# A minibinder against an HTH cro/C1-type domain: design review

The target is an HTH cro/C1-type domain-containing protein, and the sequence shown may be one domain of it.

Target sequence: MVLLRAHLGEALRRARQEQGRTLRQVSADAAVSLGYLSEVERGQKEPSSELLSAICMALDLPLSRVLTEVAQTVLVAEPTRLTVVGTNSAPKDIVDAA

Starting binder: DIIDDIEDELKEGREMLKILKKALGDKDDDKPQVKIFSRALKALEKKFDELKDAGDDGGDPDEKTEEILFAIFEAIDDLIDQAMEIDKKLKN

Predicted structure:
């Protein structure tokens, strides 16, 4: 089973790093411990809706944007991801949107 | 406590190292990734130990030392994340 929390954690970590923010800064803003945020980003914990919202608010990110990132990651990871049949290597170009 | 958080993170790093060794097997061909990870983790542990020893006179670390400790935690966390990415690709 594809672990949703792993993809969610990756998206949150990517967003934090793109902003140049540390685990310390975001965990303080979200009112969660440093270790907890690290575990969430690593996919070792699945945050409640309340904690996820707090983390997203700390990142100044809409939850919808995080969920869109997760959906793109899941799409690439699925065995039946979108592949253009008959084009020899085309499917990789579709995921460059960020 | 940042000291406790780093100690836990180092433990997680050592567990991740075991996972990588198991996933890559005992072949020397696969050891460059393990070797790089192991050396980086050891360097961070060494720096952490030096800071612990310097601040072992009790009380809270000063602001400069605290900033370095948080940077060490962040670096260990990044190493573990990179190792998890390698492990995921080996399972695909």

Nothing here was measured in the laboratory; structures and binding effects alike are computational predictions.

## Helix 3 and the Arg24–Leu34 patch

The first mutant, Glu66Lys/Phe73Tyr, altered two helix 3 residues of the starting design, which served as the first current lead. Glu66 had formed a salt bridge with the target's Arg24, while Phe73 had packed against Leu23, Leu34 and Ser38. Following Glu66Lys/Phe73Tyr, the binder was predicted to bind the target much less tightly, and the starting design stayed in the lead. The model gave no reliable placement for the mutant, so its new contacts are unknown. A likely factor is the lysine, whose positive charge would repel Arg24, but the pair was not separated here.

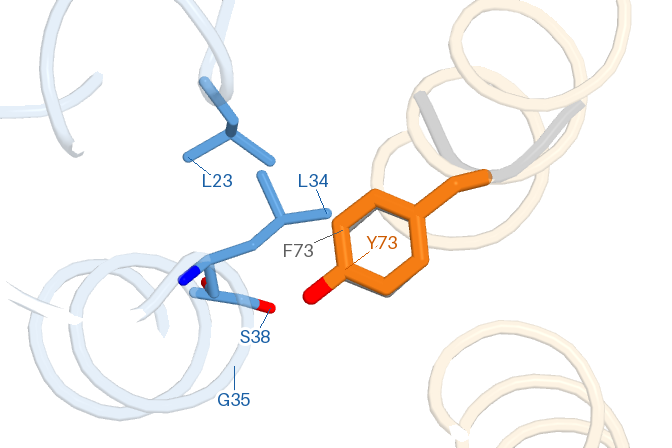
Phe73Tyr laid onto the earlier design's pose, with the old side chain in gray, the new one in orange and target residues Leu23, Leu34, Gly35 and Ser38 in blue. Throughout, dashed lines are the polar contacts of just the one model drawn; the text follows the consensus of the predictions, so the two can differ.

Next came Phe70Tyr/Asp81Phe, also in helix 3. Phe70 had rested on Arg24 and Leu34 of the target; Asp81 had both touched Arg13 and formed a salt bridge with it. For the Phe70Tyr/Asp81Phe variant, binding was expected to be stronger than the current lead's, and it became the new lead. Tyr70 kept the same neighbors, and Phe81 still lay against Arg13, though without the salt bridge. The gain may reflect the larger aromatic surface at position 81, but the two changes were made together.

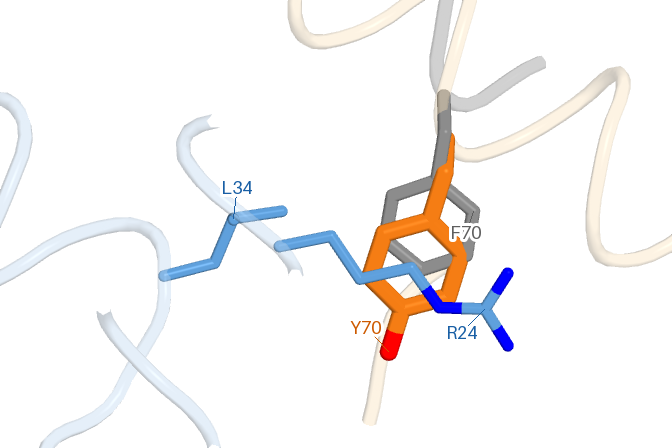
Phe70Tyr beside target residues Arg24 and Leu34.

## Helix 3 and the Arg42 and Arg13 region

Asp53Ala/Met84Glu paired a helix 2 residue that made no lasting contact with the target and a helix 3 methionine that packed against Arg42. Predicted binding of this binder to the target, given Asp53Ala/Met84Glu, rose, and the mutant was carried forward. Glu84 stayed against Arg42 and added a salt bridge to it. Elsewhere, the binder's Glu12 also paired with Arg42, Glu74 with Arg16, and Asp78 hydrogen-bonded to Gln17. Opposite charges at position 84 probably helped, while Ala53 still touched nothing on the target.

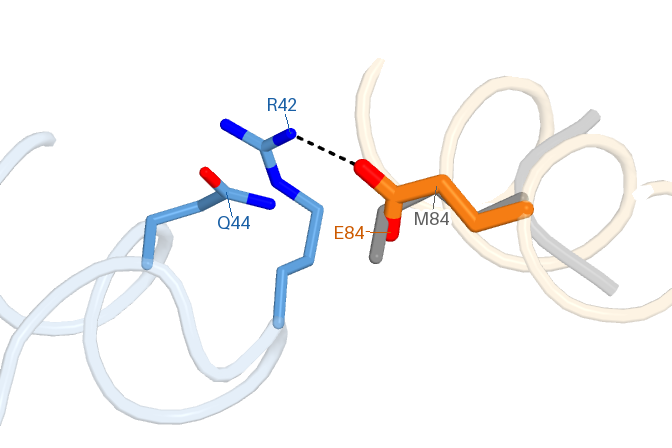
Met84Glu beside target residues Arg42 and Gln44.

The Asp78Ser/Phe81Glu mutant changed two more helix 3 positions. Asp78 had held Arg13 through a salt bridge and hydrogen-bonded to Gln17; Phe81 had packed against Glu10 and Arg13. Note re Asp78Ser/Phe81Glu: predicted to weaken affinity for the target, and by a large margin. The current lead was kept. No trustworthy pose came with the result. Serine carries no charge to pair with Arg13, which may be part of the loss, but the share owed to each change is unknown.

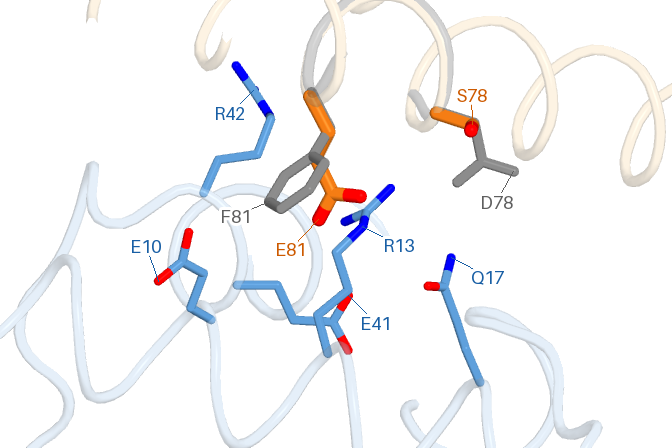
Asp78Ser and Phe81Glu laid onto the earlier design's pose, near target residues Glu10, Arg13, Gln17, Glu41 and Arg42.

In Phe73Trp/Asp77Asn, the phenylalanine over Leu23, Leu34 and Ser38 was changed along with its helix 3 neighbor Asp77. That aspartate had formed salt bridges with Arg13 and Arg42, packed against Leu23 and hydrogen-bonded to Ser38, despite sitting near the like-charged Glu41. Following Phe73Trp/Asp77Asn, the binder was predicted to bind the target far less tightly, so the lead did not change. The mutant's interface could not be placed with confidence. Asparagine is neutral and cannot replace the salt bridges, a plausible contributor alongside the bulkier tryptophan.

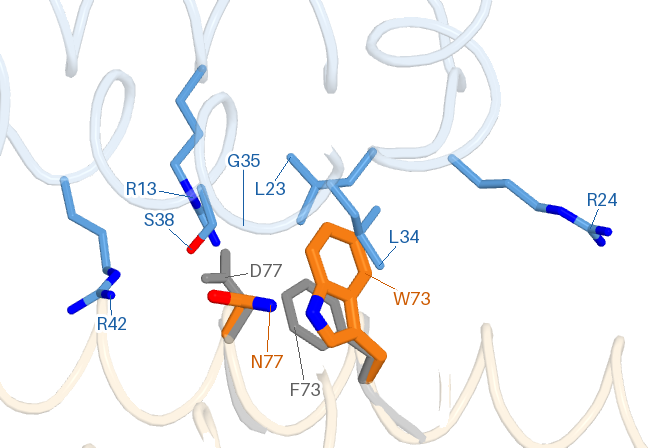
Phe73Trp and Asp77Asn laid onto the earlier design's pose, near target residues Arg13, Leu23, Arg24, Leu34, Gly35, Ser38 and Arg42.

## Charges along helix 3, with a look at helix 1

Glu66Lys/Glu84Arg reversed the charge at two helix 3 positions, one paired with Arg24 and the other with Arg42. For the Glu66Lys/Glu84Arg variant, binding was expected to be much weaker than the current lead's, and the mutant was set aside. Lys66 had no stable partner on the target, and Arg84 packed against Arg42 without a salt bridge. Glu67 picked up Arg24 and Glu74 hydrogen-bonded to that residue's backbone, but contacts from Glu12 to Arg42, Glu74 to Arg16 and Asp78 to Gln17 disappeared. Placing positive charges near target arginines is the likely problem.

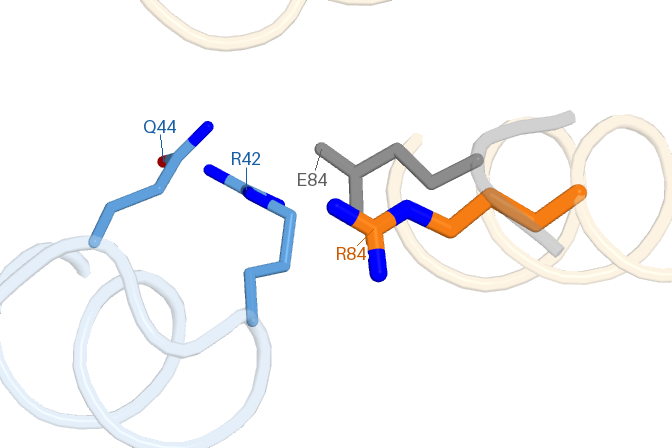
Glu84Arg beside target residues Arg42 and Gln44.

Asp5His/Glu66His/Phe73Trp reached into helix 1, where Asp5 only grazed Leu34. The helix 3 residues were the familiar Glu66, paired with Arg24, and Phe73, packed against Leu23, Leu34 and Ser38. Predicted binding of this binder to the target, given Asp5His/Glu66His/Phe73Trp, dropped sharply, leaving the current lead in place. The new contacts could not be modelled reliably. Losing the glutamate's firm negative charge beside Arg24 may have contributed, though the three changes cannot be told apart.

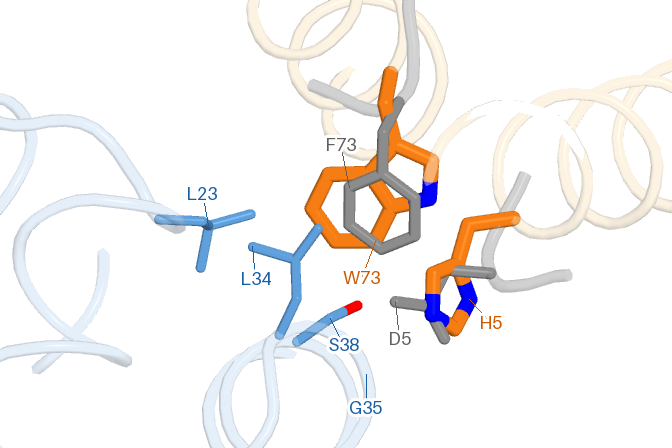
Asp5His and Phe73Trp near target residues Leu23, Leu34, Gly35 and Ser38.

Glu74Asp/Ile80Leu/Glu85Lys kept to helix 3. Glu74 had formed a salt bridge with Arg16, packed against Thr22 and Leu23, and hydrogen-bonded to the backbone of Leu23. Ile80 had packed against Arg42, and Glu85 had sat near the like-charged Glu10. Note re Glu74Asp/Ile80Leu/Glu85Lys: predicted to improve affinity for the target, and the mutant became the current lead. Asp74 merely brushed Thr22 and Leu23, Leu80 still covered Arg42, and Lys85 lightly touched Glu10. Glu9 also lost a hydrogen bond to Ser38. Removing the repulsion at Glu10 may have outweighed the lost contacts.

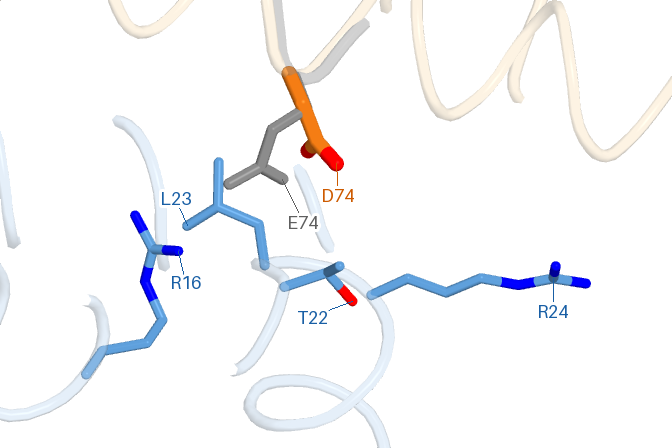
Glu74Asp near target residues Arg16, Thr22, Leu23 and Arg24.

## The aromatic residues and their neighbors

Tyr70Gly/Phe73Asn removed both aromatic rings from this part of helix 3. Tyr70 had covered Arg24 and Leu34; Phe73 had packed against Leu23, Leu34 and Ser38. Following Tyr70Gly/Phe73Asn, the binder was predicted to bind the target far less tightly, and the lead stood. No dependable pose was available. Glycine has no side chain and asparagine is polar, so a loss of nonpolar contact is a reasonable inference.

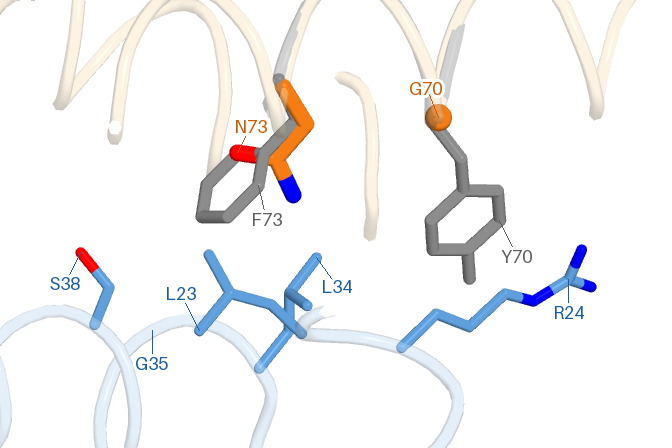
Tyr70Gly and Phe73Asn laid onto the earlier design's pose, near target residues Leu23, Arg24, Leu34, Gly35 and Ser38.

Glu66Asp/Lys85Arg kept the charge at both helix 3 positions. Glu66 had been paired with Arg24, and Lys85 had lain close to Glu10 with only slight contact. For the Glu66Asp/Lys85Arg variant, binding was expected to be far weaker than the current lead's, so it was not carried forward. Again the interface was not confidently placed. Aspartate is shorter than glutamate and may not serve Arg24 as well, but the arginine could also have played a part.

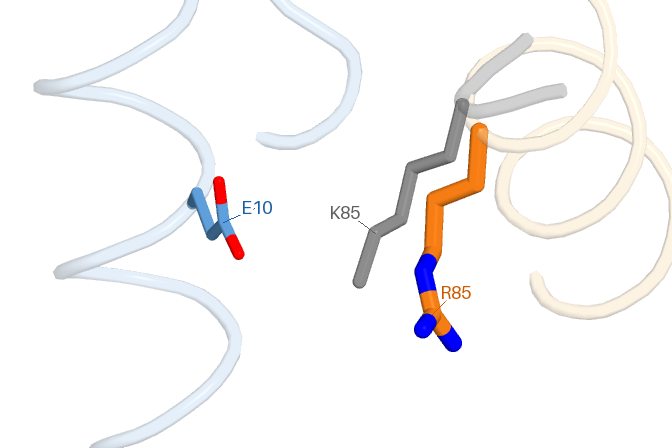
Lys85Arg laid onto the earlier design's pose, near target residue Glu10.

Phe73Tyr/Gln82Glu returned to the ring over Leu23, Leu34 and Ser38, and also altered Gln82, a helix 3 residue without a lasting target contact. Predicted binding of this binder to the target, given Phe73Tyr/Gln82Glu, stayed about level, and the current lead was retained. Tyr73 remained against Leu23 and Leu34 but not Ser38. Glu82 touched nothing on the target, while the backbone of Asp77 gained a hydrogen bond to Arg13. Tyrosine keeps an aromatic ring, which may explain why it was tolerated.

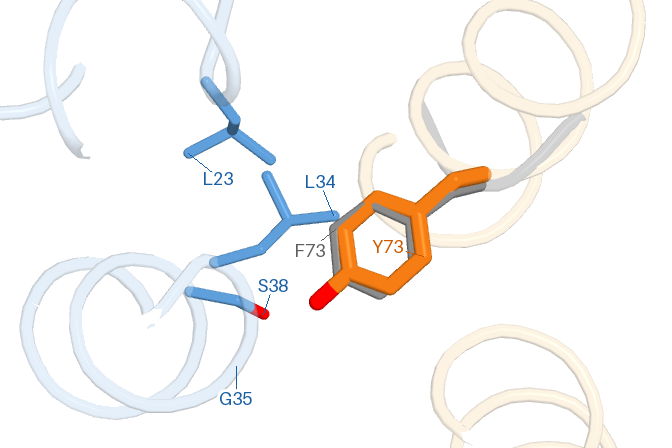
Phe73Tyr near target residues Leu23, Leu34, Gly35 and Ser38.

Glu84Arg/Asn92Ser combined a helix 3 residue with one in the terminal loop. Glu84 had packed against Arg42, formed a salt bridge with it and hydrogen-bonded to Gln44; Asn92 had no steady partner on the target. Note re Glu84Arg/Asn92Ser: predicted to weaken affinity for the target greatly, so the lead was unchanged. Arg84 now faced the like charge of Arg42 and packed against Gln44, while Ser92 remained without a contact. Repulsion at Arg42 is the likeliest reason.

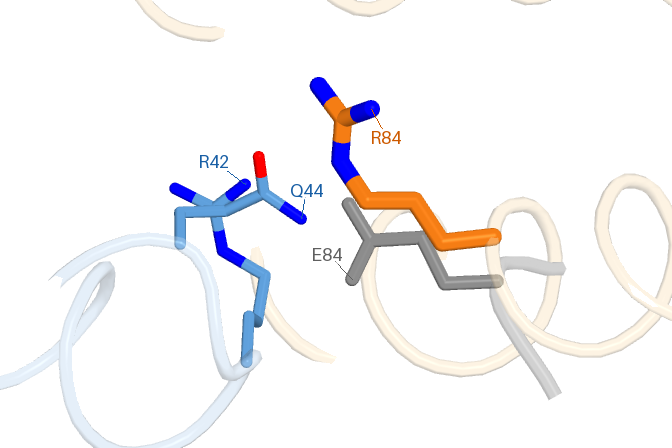
Glu84Arg near target residues Arg42 and Gln44.

Glu66Arg/Tyr70Ala altered the salt bridge to Arg24 and the ring that lay over Arg24 and Leu34. Following Glu66Arg/Tyr70Ala, the binder was predicted to bind the target far less tightly, and the current lead remained. The predicted arrangement was too uncertain to read. Arginine facing Arg24 would be repelled, and alanine offers little surface, but the two effects were not separated.

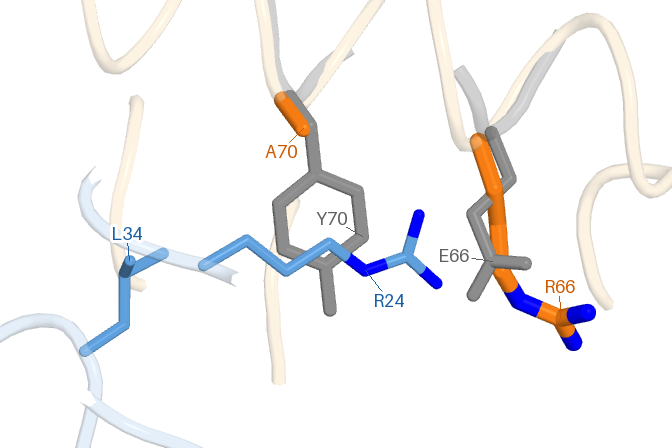
Glu66Arg and Tyr70Ala laid onto the earlier design's pose, near target residues Arg24 and Leu34.

## Helix 1, the loops and the end of helix 3

Asp5His/Glu9Gln/Asp57Ala changed two helix 1 residues and one loop residue. Asp5 had lightly touched Leu34 and Gly35, Glu9 had scarcely met Ser38, and Asp57 had no lasting contact. For the Asp5His/Glu9Gln/Asp57Ala variant, binding was expected to be about on par with the current lead's, which was kept. His5 packed against Leu34, but Gln9 and Ala57 had no stable target partner. The slight contacts at the outset fit the small effect.

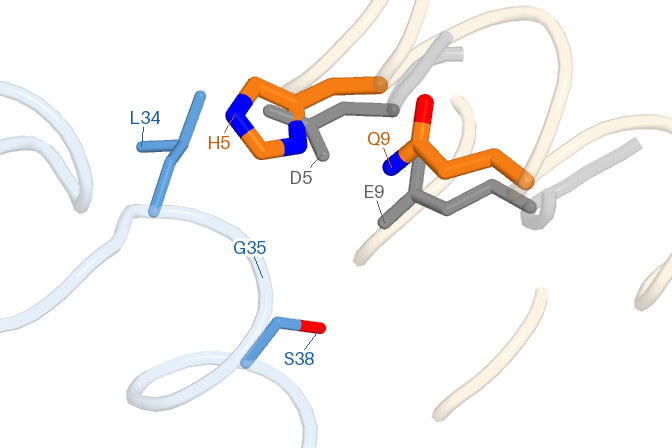
Asp5His and Glu9Gln near target residues Leu34, Gly35 and Ser38.

Asp1Ser/Gln82Asp altered a loop residue at the start of the chain and a helix 3 residue, neither with a lasting target contact. Predicted binding of this binder to the target, given Asp1Ser/Gln82Asp, rose, and the mutant took over as the current lead. Neither new residue touched the target. Elsewhere, Glu9 formed a salt bridge with Arg42 and a hydrogen bond to Ser38, and the backbone of Asp77 hydrogen-bonded to Arg13. How the changes could have brought this about is not clear from the contacts.

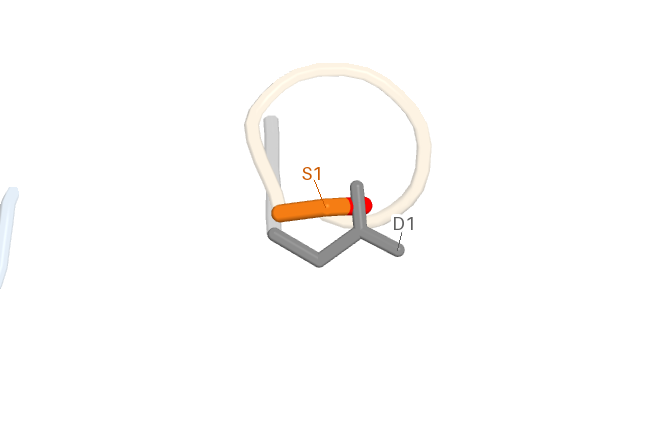
Asp1Ser, with no target residue close enough to be drawn.

Ile76Val/Lys88Arg changed two helix 3 residues: Ile76, without a steady target contact, and Lys88, which only skimmed Ala6. Note re Ile76Val/Lys88Arg: predicted to improve affinity for the target, and the mutant was carried forward. Val76 still made no contact. Arg88 packed against Ala6, and its side chain hydrogen-bonded to the backbone of Arg42. These added contacts make Arg88 the likelier source of the gain.

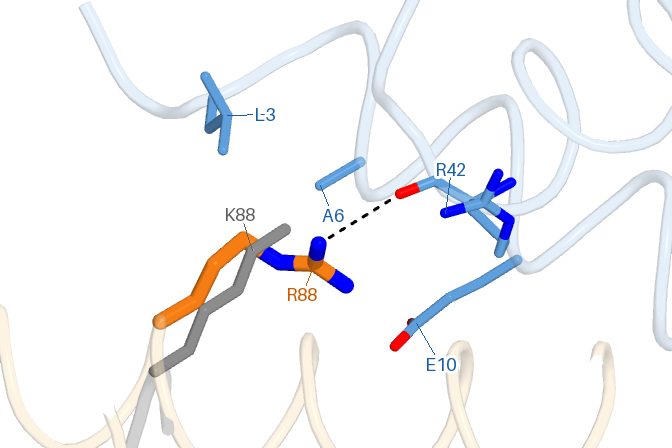
Lys88Arg near target residues Leu3, Ala6, Glu10 and Arg42.

## The final design

The Ile76Val/Lys88Arg mutant was the best design overall, with predicted binding far stronger than that of the starting binder.

Final binder: SIIDDIEDELKEGREMLKILKKALGDKDDDKPQVKIFSRALKALEKKFDELKAAGDDGGDPDEKTEEILYAIFDAVDDLLFDAEKIDRKLKN

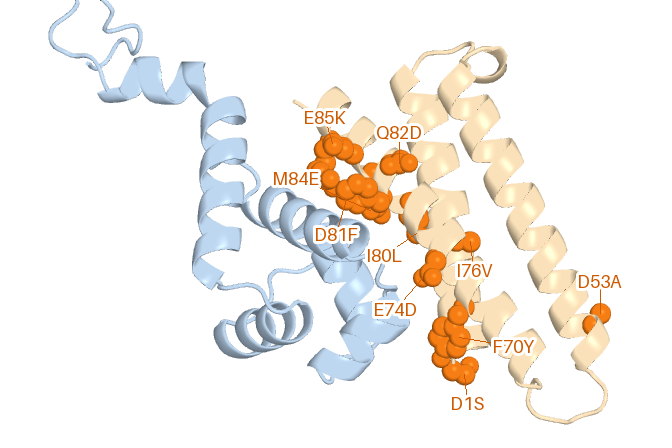
The whole final complex, with the target in pale blue, the binder in pale orange and side chains that differ from the start as orange spheres.

## What this target wants from a binder

The predictions favor a helix 3 that sets acidic side chains against the target's arginines and aromatic ones against its nonpolar patches. At position 66, glutamate facing Arg24 looks best: lysine, histidine, aspartate and arginine all appeared in much weaker mutants, though always with other changes. At position 84, glutamate suits Arg42, and arginine there accompanied a large predicted loss each time. Asp77 and Asp78 are worth keeping for their links to Arg13, with Asp77 also reaching Arg42, although each was changed only alongside another contact residue.

Position 70 favors an aromatic residue, with tyrosine in the final design; glycine and alanine appeared only in losing pairs. Position 73 favors phenylalanine, with tyrosine a reasonable substitute in the later lead. Tryptophan and asparagine are best avoided there, with the caution that neither was tested alone. Phenylalanine at position 81 is favored over an acid, again on the evidence of paired changes.

Positive charge has its place near Glu10, where Lys85 forms a salt bridge in the final model, and at position 88, where arginine reaches the backbone of Arg42. It should be kept away from positions 66 and 84. Positions 5 and 9 seem more forgiving, and the value of Asp74, Ser1 and Asp82 remains unresolved.